The starting design is an antibody Fv set against a largely helical face of a bacterial DUF1858 domain-containing protein.

Target sequence: MEKEVITKNMVINDVIKKYPKTITVFSKFKVDACCGGGFSIEKTAGASGIDMNSLLTELNKVVAASGK

Starting design: VH: QVQLVQSGGEVKKPGASVKVSCKASGYTIEYHPISWVRQAPGQGLEWMGWINAEKGETNYEQKFQGRVTMTTDTSTGTAYMELRSLTSDDTAVYYCARGSGFPEFPKLSGPLRVWGQGTTVTVSS VL: DIQLTQSPDSLAVSLGERATINCKSSQSLFDEDFDLNLLAWYQQKPGQPPKLLIYWASNLYSGVPDRFSGSGSGTDFTLTISSLQAEDVAVYYCQQSYNSPVTFGGGTKVDIK

Numbering is sequential along each chain. Antibody residues carry the prefix VH or VL, and unprefixed residues belong to the target. CDR-H3 lies across the site, with VH Phe102 among Ile16, Ile23, Phe26 and Asp32, VH Phe105 beside it, and VH Arg113 forming a salt bridge with Asp32. VL meets the stretch from Pro20 to Lys30. All structures and effects on binding are a prediction model's estimates, presumably reasonable but never measured. Each trial is compared with the parent sequence, the best design up to that point.

Trial 1 makes VL D33V, replacing a CDR-L1 aspartate that rests against Pro20. The mutation is predicted to be harmless, with no clear gain, and is not kept. Valine holds the same contact, and VH Glu104 adds a hydrogen bond to Asn13. Touching the proline ring apparently does not require a charge.

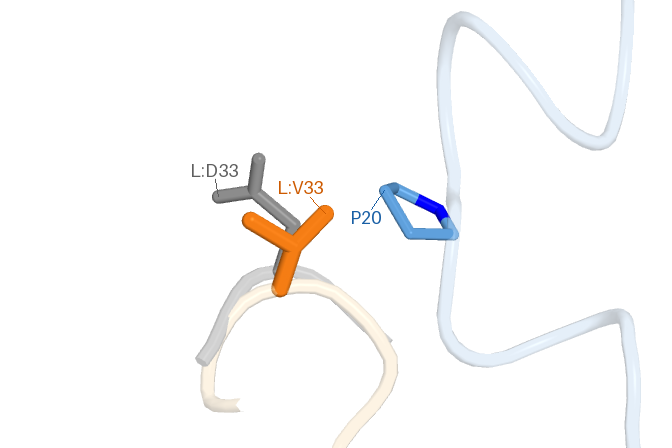
VL D33V beside Pro20, with the old side chain gray, the new one orange and target residues blue. Throughout, dashed lines are the polar contacts of just the one model drawn; the text goes by what most predictions agree on, which may be fewer bonds.

Trial 2 combines VH F102V+E104Q+F105W with VL F34L. In the parent, VH Phe102 occupies the Ile16, Ile23 and Phe26 patch, VH Glu104 touches Asn13, VH Phe105 covers Asn13, Ile16 and Lys17, and VL Phe34 meets Pro20 and Ile23. The variant ranks far worse and cannot be placed reliably on the target. Changing all these rings together probably spoils the hydrophobic fit, though no single mutation can be blamed.

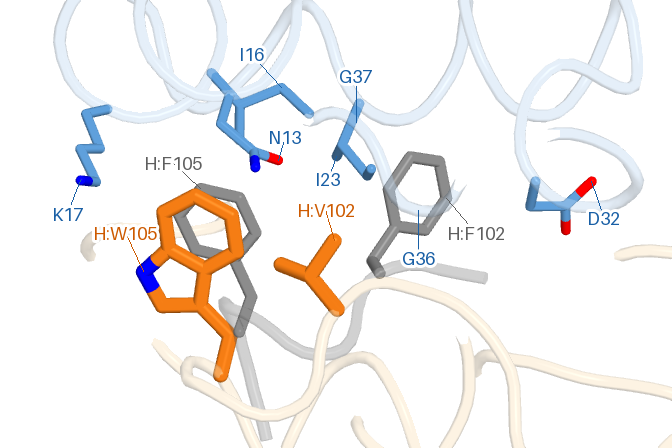
VH F102V+F105W overlaid on the parent's pose, near Ile16, Lys17, Ile23 and Asp32.

Trial 3 pairs VH R113K, at the salt bridge to Asp32, with VL F34I, at the ring against Pro20 and Ile23. Predicted affinity decreases. Lysine keeps the salt bridge but lies less closely against Asp32, and isoleucine reaches Pro20 but not Ile23. Either loss may outweigh the new contacts, which include a salt bridge from VL Asp35 to Lys21.

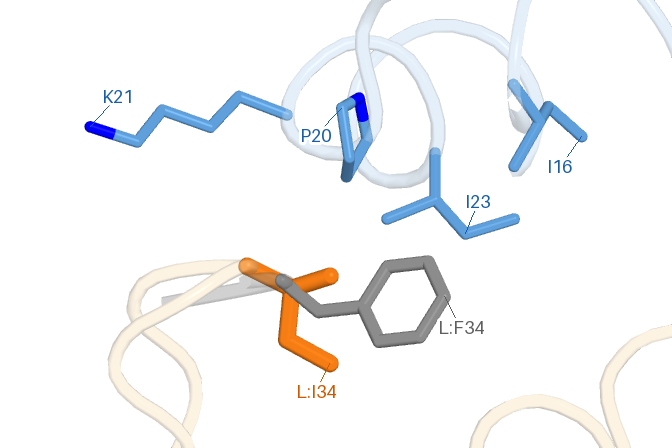
VL F34I with Ile16, Pro20, Lys21 and Ile23.

Trial 4 introduces VH F105L and VL F34H+D35T+S62N. Besides the two phenylalanines, at Ile16 and Ile23 respectively, this replaces an aspartate against Lys21 and a serine hydrogen-bonded to Lys30. The predicted effect is negative. Histidine preserves the contacts of VL Phe34, but leucine misses Asn13, threonine only grazes Lys21, and the bond to Lys30 disappears. Several small losses around the rim probably add up.

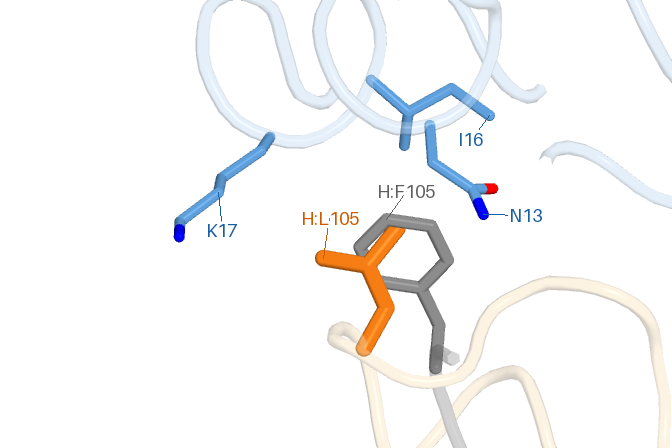
VH F105L with Asn13, Ile16 and Lys17.

Trial 5 tests VL L36Y, at a CDR-L1 leucine that just brushes Ile23 and Thr24. It is predicted to be very damaging, and no dependable binding pose emerges. The longer, rigid tyrosine may crowd the helix or displace its own loop. A light contact does not necessarily mean spare room.

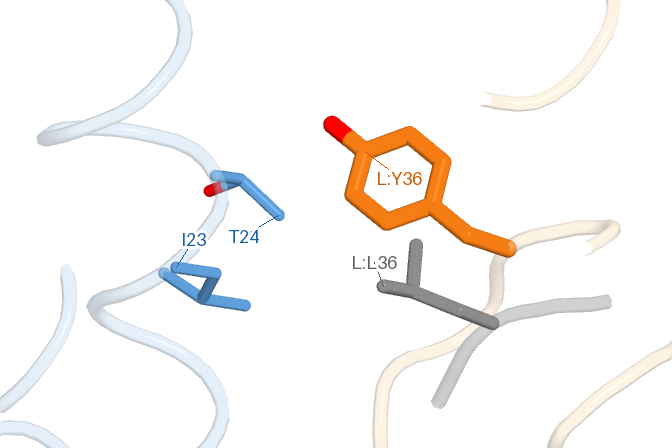
VL L36Y near Ile23 and Thr24.

Trial 6 joins VH I29K+G101K to VL D33P+Y55R. VH Ile29 has no lasting target contact, VH Gly101 forms backbone hydrogen bonds with Asp32 and Gly36, VL Asp33 touches Pro20, and the framework residue VL Tyr55 hydrogen-bonds to Ser27. Predicted affinity decreases sharply, and the placement becomes uncertain. Proline could distort CDR-L1, or one of the new positive charges could be poorly accommodated, but the causes cannot be separated.

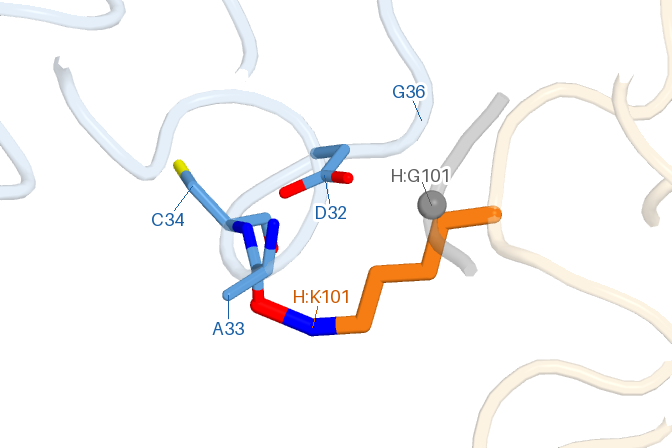
VH G101K near Asp32, Ala33, Cys34 and Gly36.

Trial 7 makes VH F105E, exchanging the ring over Asn13, Ile16 and Lys17 for a carboxylate. This ranks worse. Glutamate finds no lasting partner, even in Lys17, and VH Pro103 loses touch with Gly36. The site appears to favor nonpolar cover for Ile16 and the lysine's hydrocarbon stem over an opposite charge.

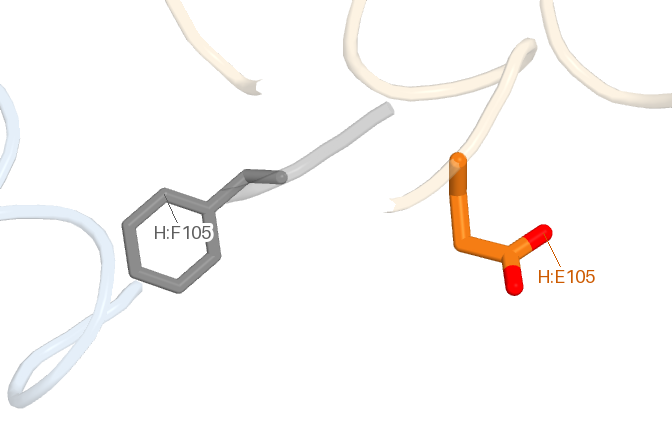
VH F105E, with the parent overlaid on the new pose and no target residue close enough to draw.

In trial 8, VH I29V shortens a CDR-H1 side chain that stays clear of the target. The mutation is predicted to be tolerated, leaving the rank about level, and the parent sequence stands. Valine also makes no contact, as expected for a conservative change outside the interface.

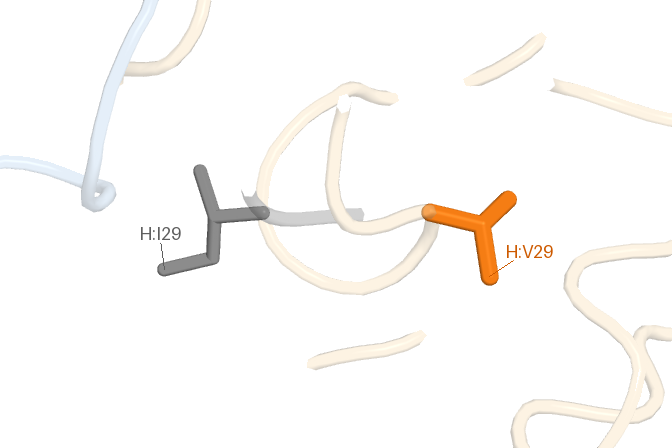
VH I29V, with the parent overlaid on the new pose and no target residue within drawing range.

Trial 9 applies VH P103E+R113H and VL D35F+W56I. The original residues meet Gly36, Asp32 and Lys21 in turn, while the CDR-L2 tryptophan lies against Ile23 and Ser27. The predicted effect is strongly negative, with no trustworthy pose. Histidine is shorter than arginine and mostly neutral, so it may fail to pair with Asp32. Losing the rigid proline or the broad tryptophan ring could matter as much.

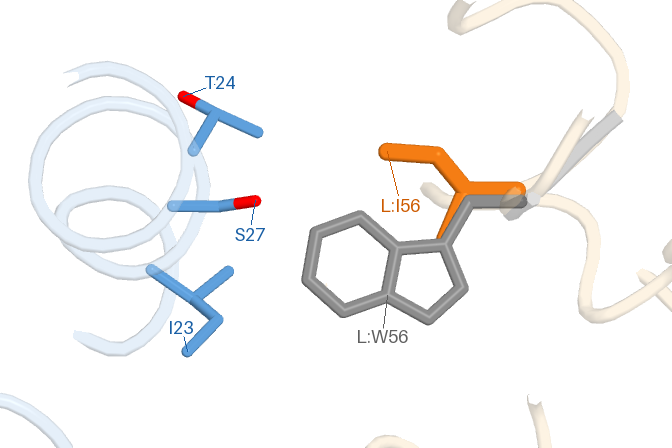
VL W56I overlaid on the parent's pose, with Ile23, Thr24 and Ser27.

Trial 10 uses VH F102M+F105A+R113T and VL F34A, altering the phenylalanines around Ile16 and Ile23 and the arginine at Asp32. The combination is predicted to be very harmful. Its position on the target is unresolved, plausibly because much of the nonpolar surface and the salt bridge are removed at once.

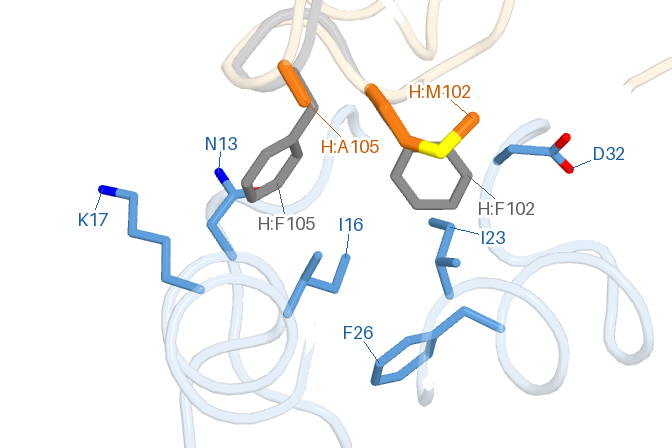
VH F102M+F105A overlaid on the parent's pose, near Ile16, Lys17, Ile23 and Phe26.

Trial 11 makes VH L108V, at a CDR-H3 leucine in contact with Ile23. Predicted affinity increases, and the variant becomes the parent sequence. Valine retains Ile23, while VH Tyr31 now reaches Gly36, VH Ser100 reaches Asp32 and VL Trp56 reaches Thr24. The shorter side chain seems to let the surrounding loops settle closer.

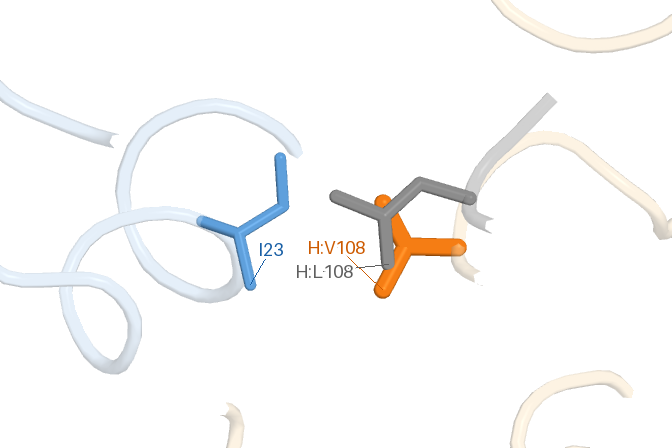
VH L108V beside Ile23.

Trial 12 combines VH Y31G+F105Y with VL Y55L+W56L. In this parent, VH Tyr31 lies against Cys35, Gly36 and Phe39, and VH Phe105 still covers Ile16. VL Tyr55 skims Ser27, and VL Trp56 spans Ile23, Thr24 and Ser27. The variant ranks far worse and adopts no reliable pose. Stripping aromatic surface from both flanks is a likely cause, and the added hydroxyl at VH 105 cannot be judged separately.

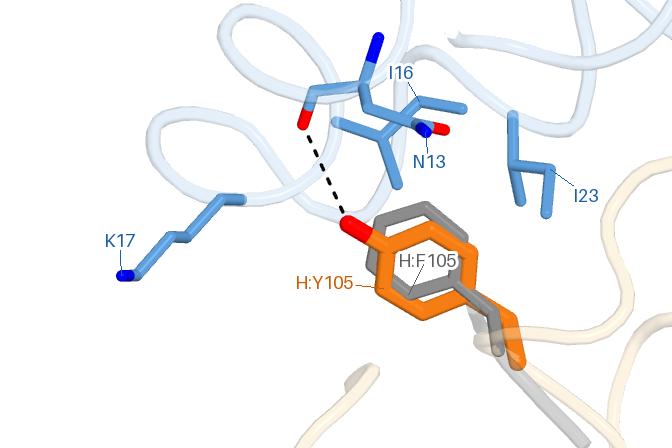
VH F105Y near Asn13, Ile16, Lys17 and Ile23.

Trial 13 makes VH H32F+P33L in CDR-H1, where the histidine touches Ala33 and the proline has no lasting target contact. The pair is predicted to be advantageous and is carried forward. Phenylalanine lies against Cys34, which VH Tyr31 now also reaches, while leucine stays off the target. A less polar ring may suit the cysteine, although replacing the proline could equally help by reshaping the loop.

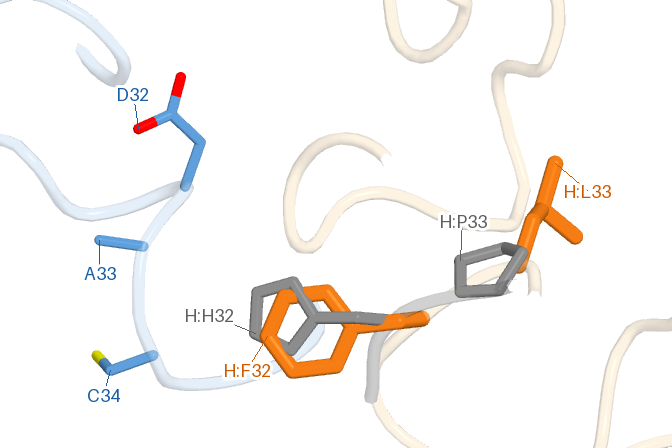
VH H32F+P33L near Asp32, Ala33 and Cys34.

Trial 14 brings together VH E54K+G101K+E104L and VL L38F. VH Glu54 and VL Leu38 lie off the interface. VH Gly101 bonds through its backbone to Asp32 and Gly36, and VH Glu104 touches Asn13 and, in this parent, forms a salt bridge with Lys17. The variant ranks better and is adopted as the parent sequence.

VH Lys101 keeps the backbone bond to Asp32, though not that to Gly36. It extends along Ala33 to Gly36 and hydrogen-bonds to the backbone of Cys34, while VH Tyr31 withdraws from this segment. VH Leu104 keeps Asn13 without the salt bridge, and the other two new residues make no target contact. Elsewhere, VH Phe102 gains Gly36 and VL Glu32 forms a backbone hydrogen bond with Lys21. The lysine at VH 101 is a plausible contributor, but it is not isolated here, and it also appears in the poorly ranked trial 6 with different partners.

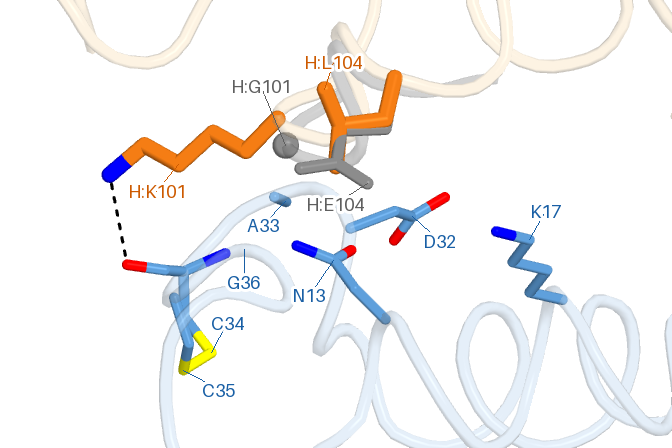
VH G101K+E104L with Asn13, Lys17 and the segment from Asp32 to Gly36.

Trial 15 pairs VH K101L, at the lysine running along Asp32 to Gly36, with VL F34M, at the ring against Pro20 and Ile23. A large decrease in predicted affinity follows. Methionine keeps both contacts. Leucine touches only Asp32 and Gly36 and loses the hydrogen bonds, and VH Phe102 slips away from Gly36 and Gly37. This suggests that the lysine's reach and polar tip matter, though methionine may share the cost.

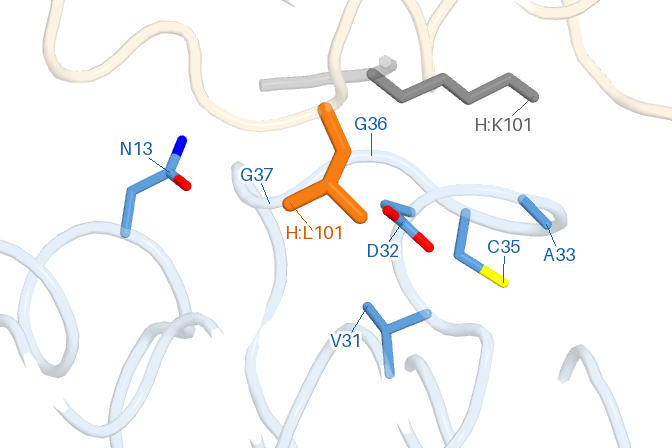
VH K101L near Asp32, Ala33, Cys35 and Gly36.

Trial 16 tests VH S100F, at a CDR-H3 serine lying against Asp32. The predicted effect is strongly negative. Phenylalanine leaves Asp32 and only grazes Ser27, and VH Phe102 loses Gly36. A bulky ring probably cannot fit beside the aspartate without disturbing the loop.

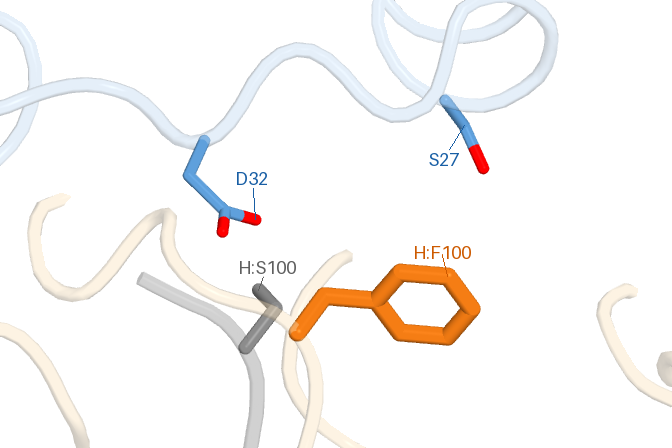
VH S100F with Ser27 and Asp32.

Trial 17 combines VH S100R+F102L with VL E32M+D33S. The serine touches Asp32, and the phenylalanine now spans Ile16, Ile23, Phe26, Val31, Asp32, Gly36 and Gly37. The VL residues meet Lys21 and Pro20 respectively. The variant ranks far worse, and its pose shifts. Arginine gains a salt bridge to Asp32 and a hydrogen bond to Asn13, but leucine only brushes Ile23, and VH Lys101 loses its bonds to Asp32 and Cys34. The new polar contacts apparently cannot make up for a vacated hydrophobic patch and a displaced loop.

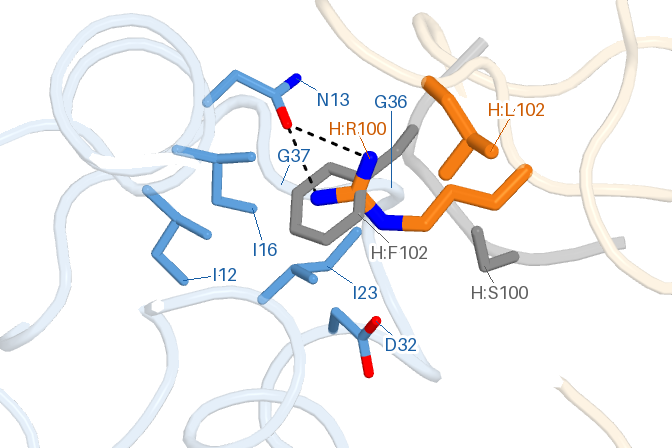
VH S100R+F102L, with the parent overlaid on the new pose, near Asn13, Ile16, Ile23 and Asp32.

The best design overall is the trial 14 variant, carrying VH H32F+P33L+E54K+G101K+E104L+L108V and VL L38F. It ranks far better than the start, and its interface is predicted with confidence.

Final design: VH: QVQLVQSGGEVKKPGASVKVSCKASGYTIEYFLISWVRQAPGQGLEWMGWINAKKGETNYEQKFQGRVTMTTDTSTGTAYMELRSLTSDDTAVYYCARGSKFPLFPKVSGPLRVWGQGTTVTVSS VL: DIQLTQSPDSLAVSLGERATINCKSSQSLFDEDFDLNFLAWYQQKPGQPPKLLIYWASNLYSGVPDRFSGSGSGTDFTLTISSLQAEDVAVYYCQQSYNSPVTFGGGTKVDIK

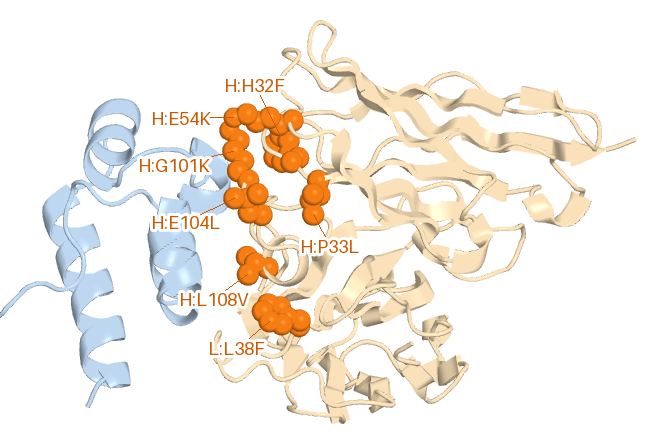
The final complex, with the target pale blue, the binder pale orange and side chains that differ from the start as orange spheres.

Against this target, the predictions favor aromatic cover for the nonpolar surface around Ile16, Pro20, Ile23 and Phe26. VH Phe102 sits at its center, flanked by VH Phe105, VL Phe34 and VL Trp56, with a compact valine preferred to leucine at VH 108. Of these rings, only VH Phe105 is tested alone. Around Asp32, the favored arrangement is a small serine at VH 100, an arginine at VH 113 for the salt bridge, and a long lysine at VH 101 that hydrogen-bonds to the target's backbone. Phenylalanine at VH 32 and leucine at VH 104 fit the edges, though each arrives with other mutations. Valine is tolerated at VH 29 and VL 33. The predictions argue against bulky rings at VH 100 or VL 36, an acidic residue at VH 105, and replacing several of the interface's aromatic residues at once.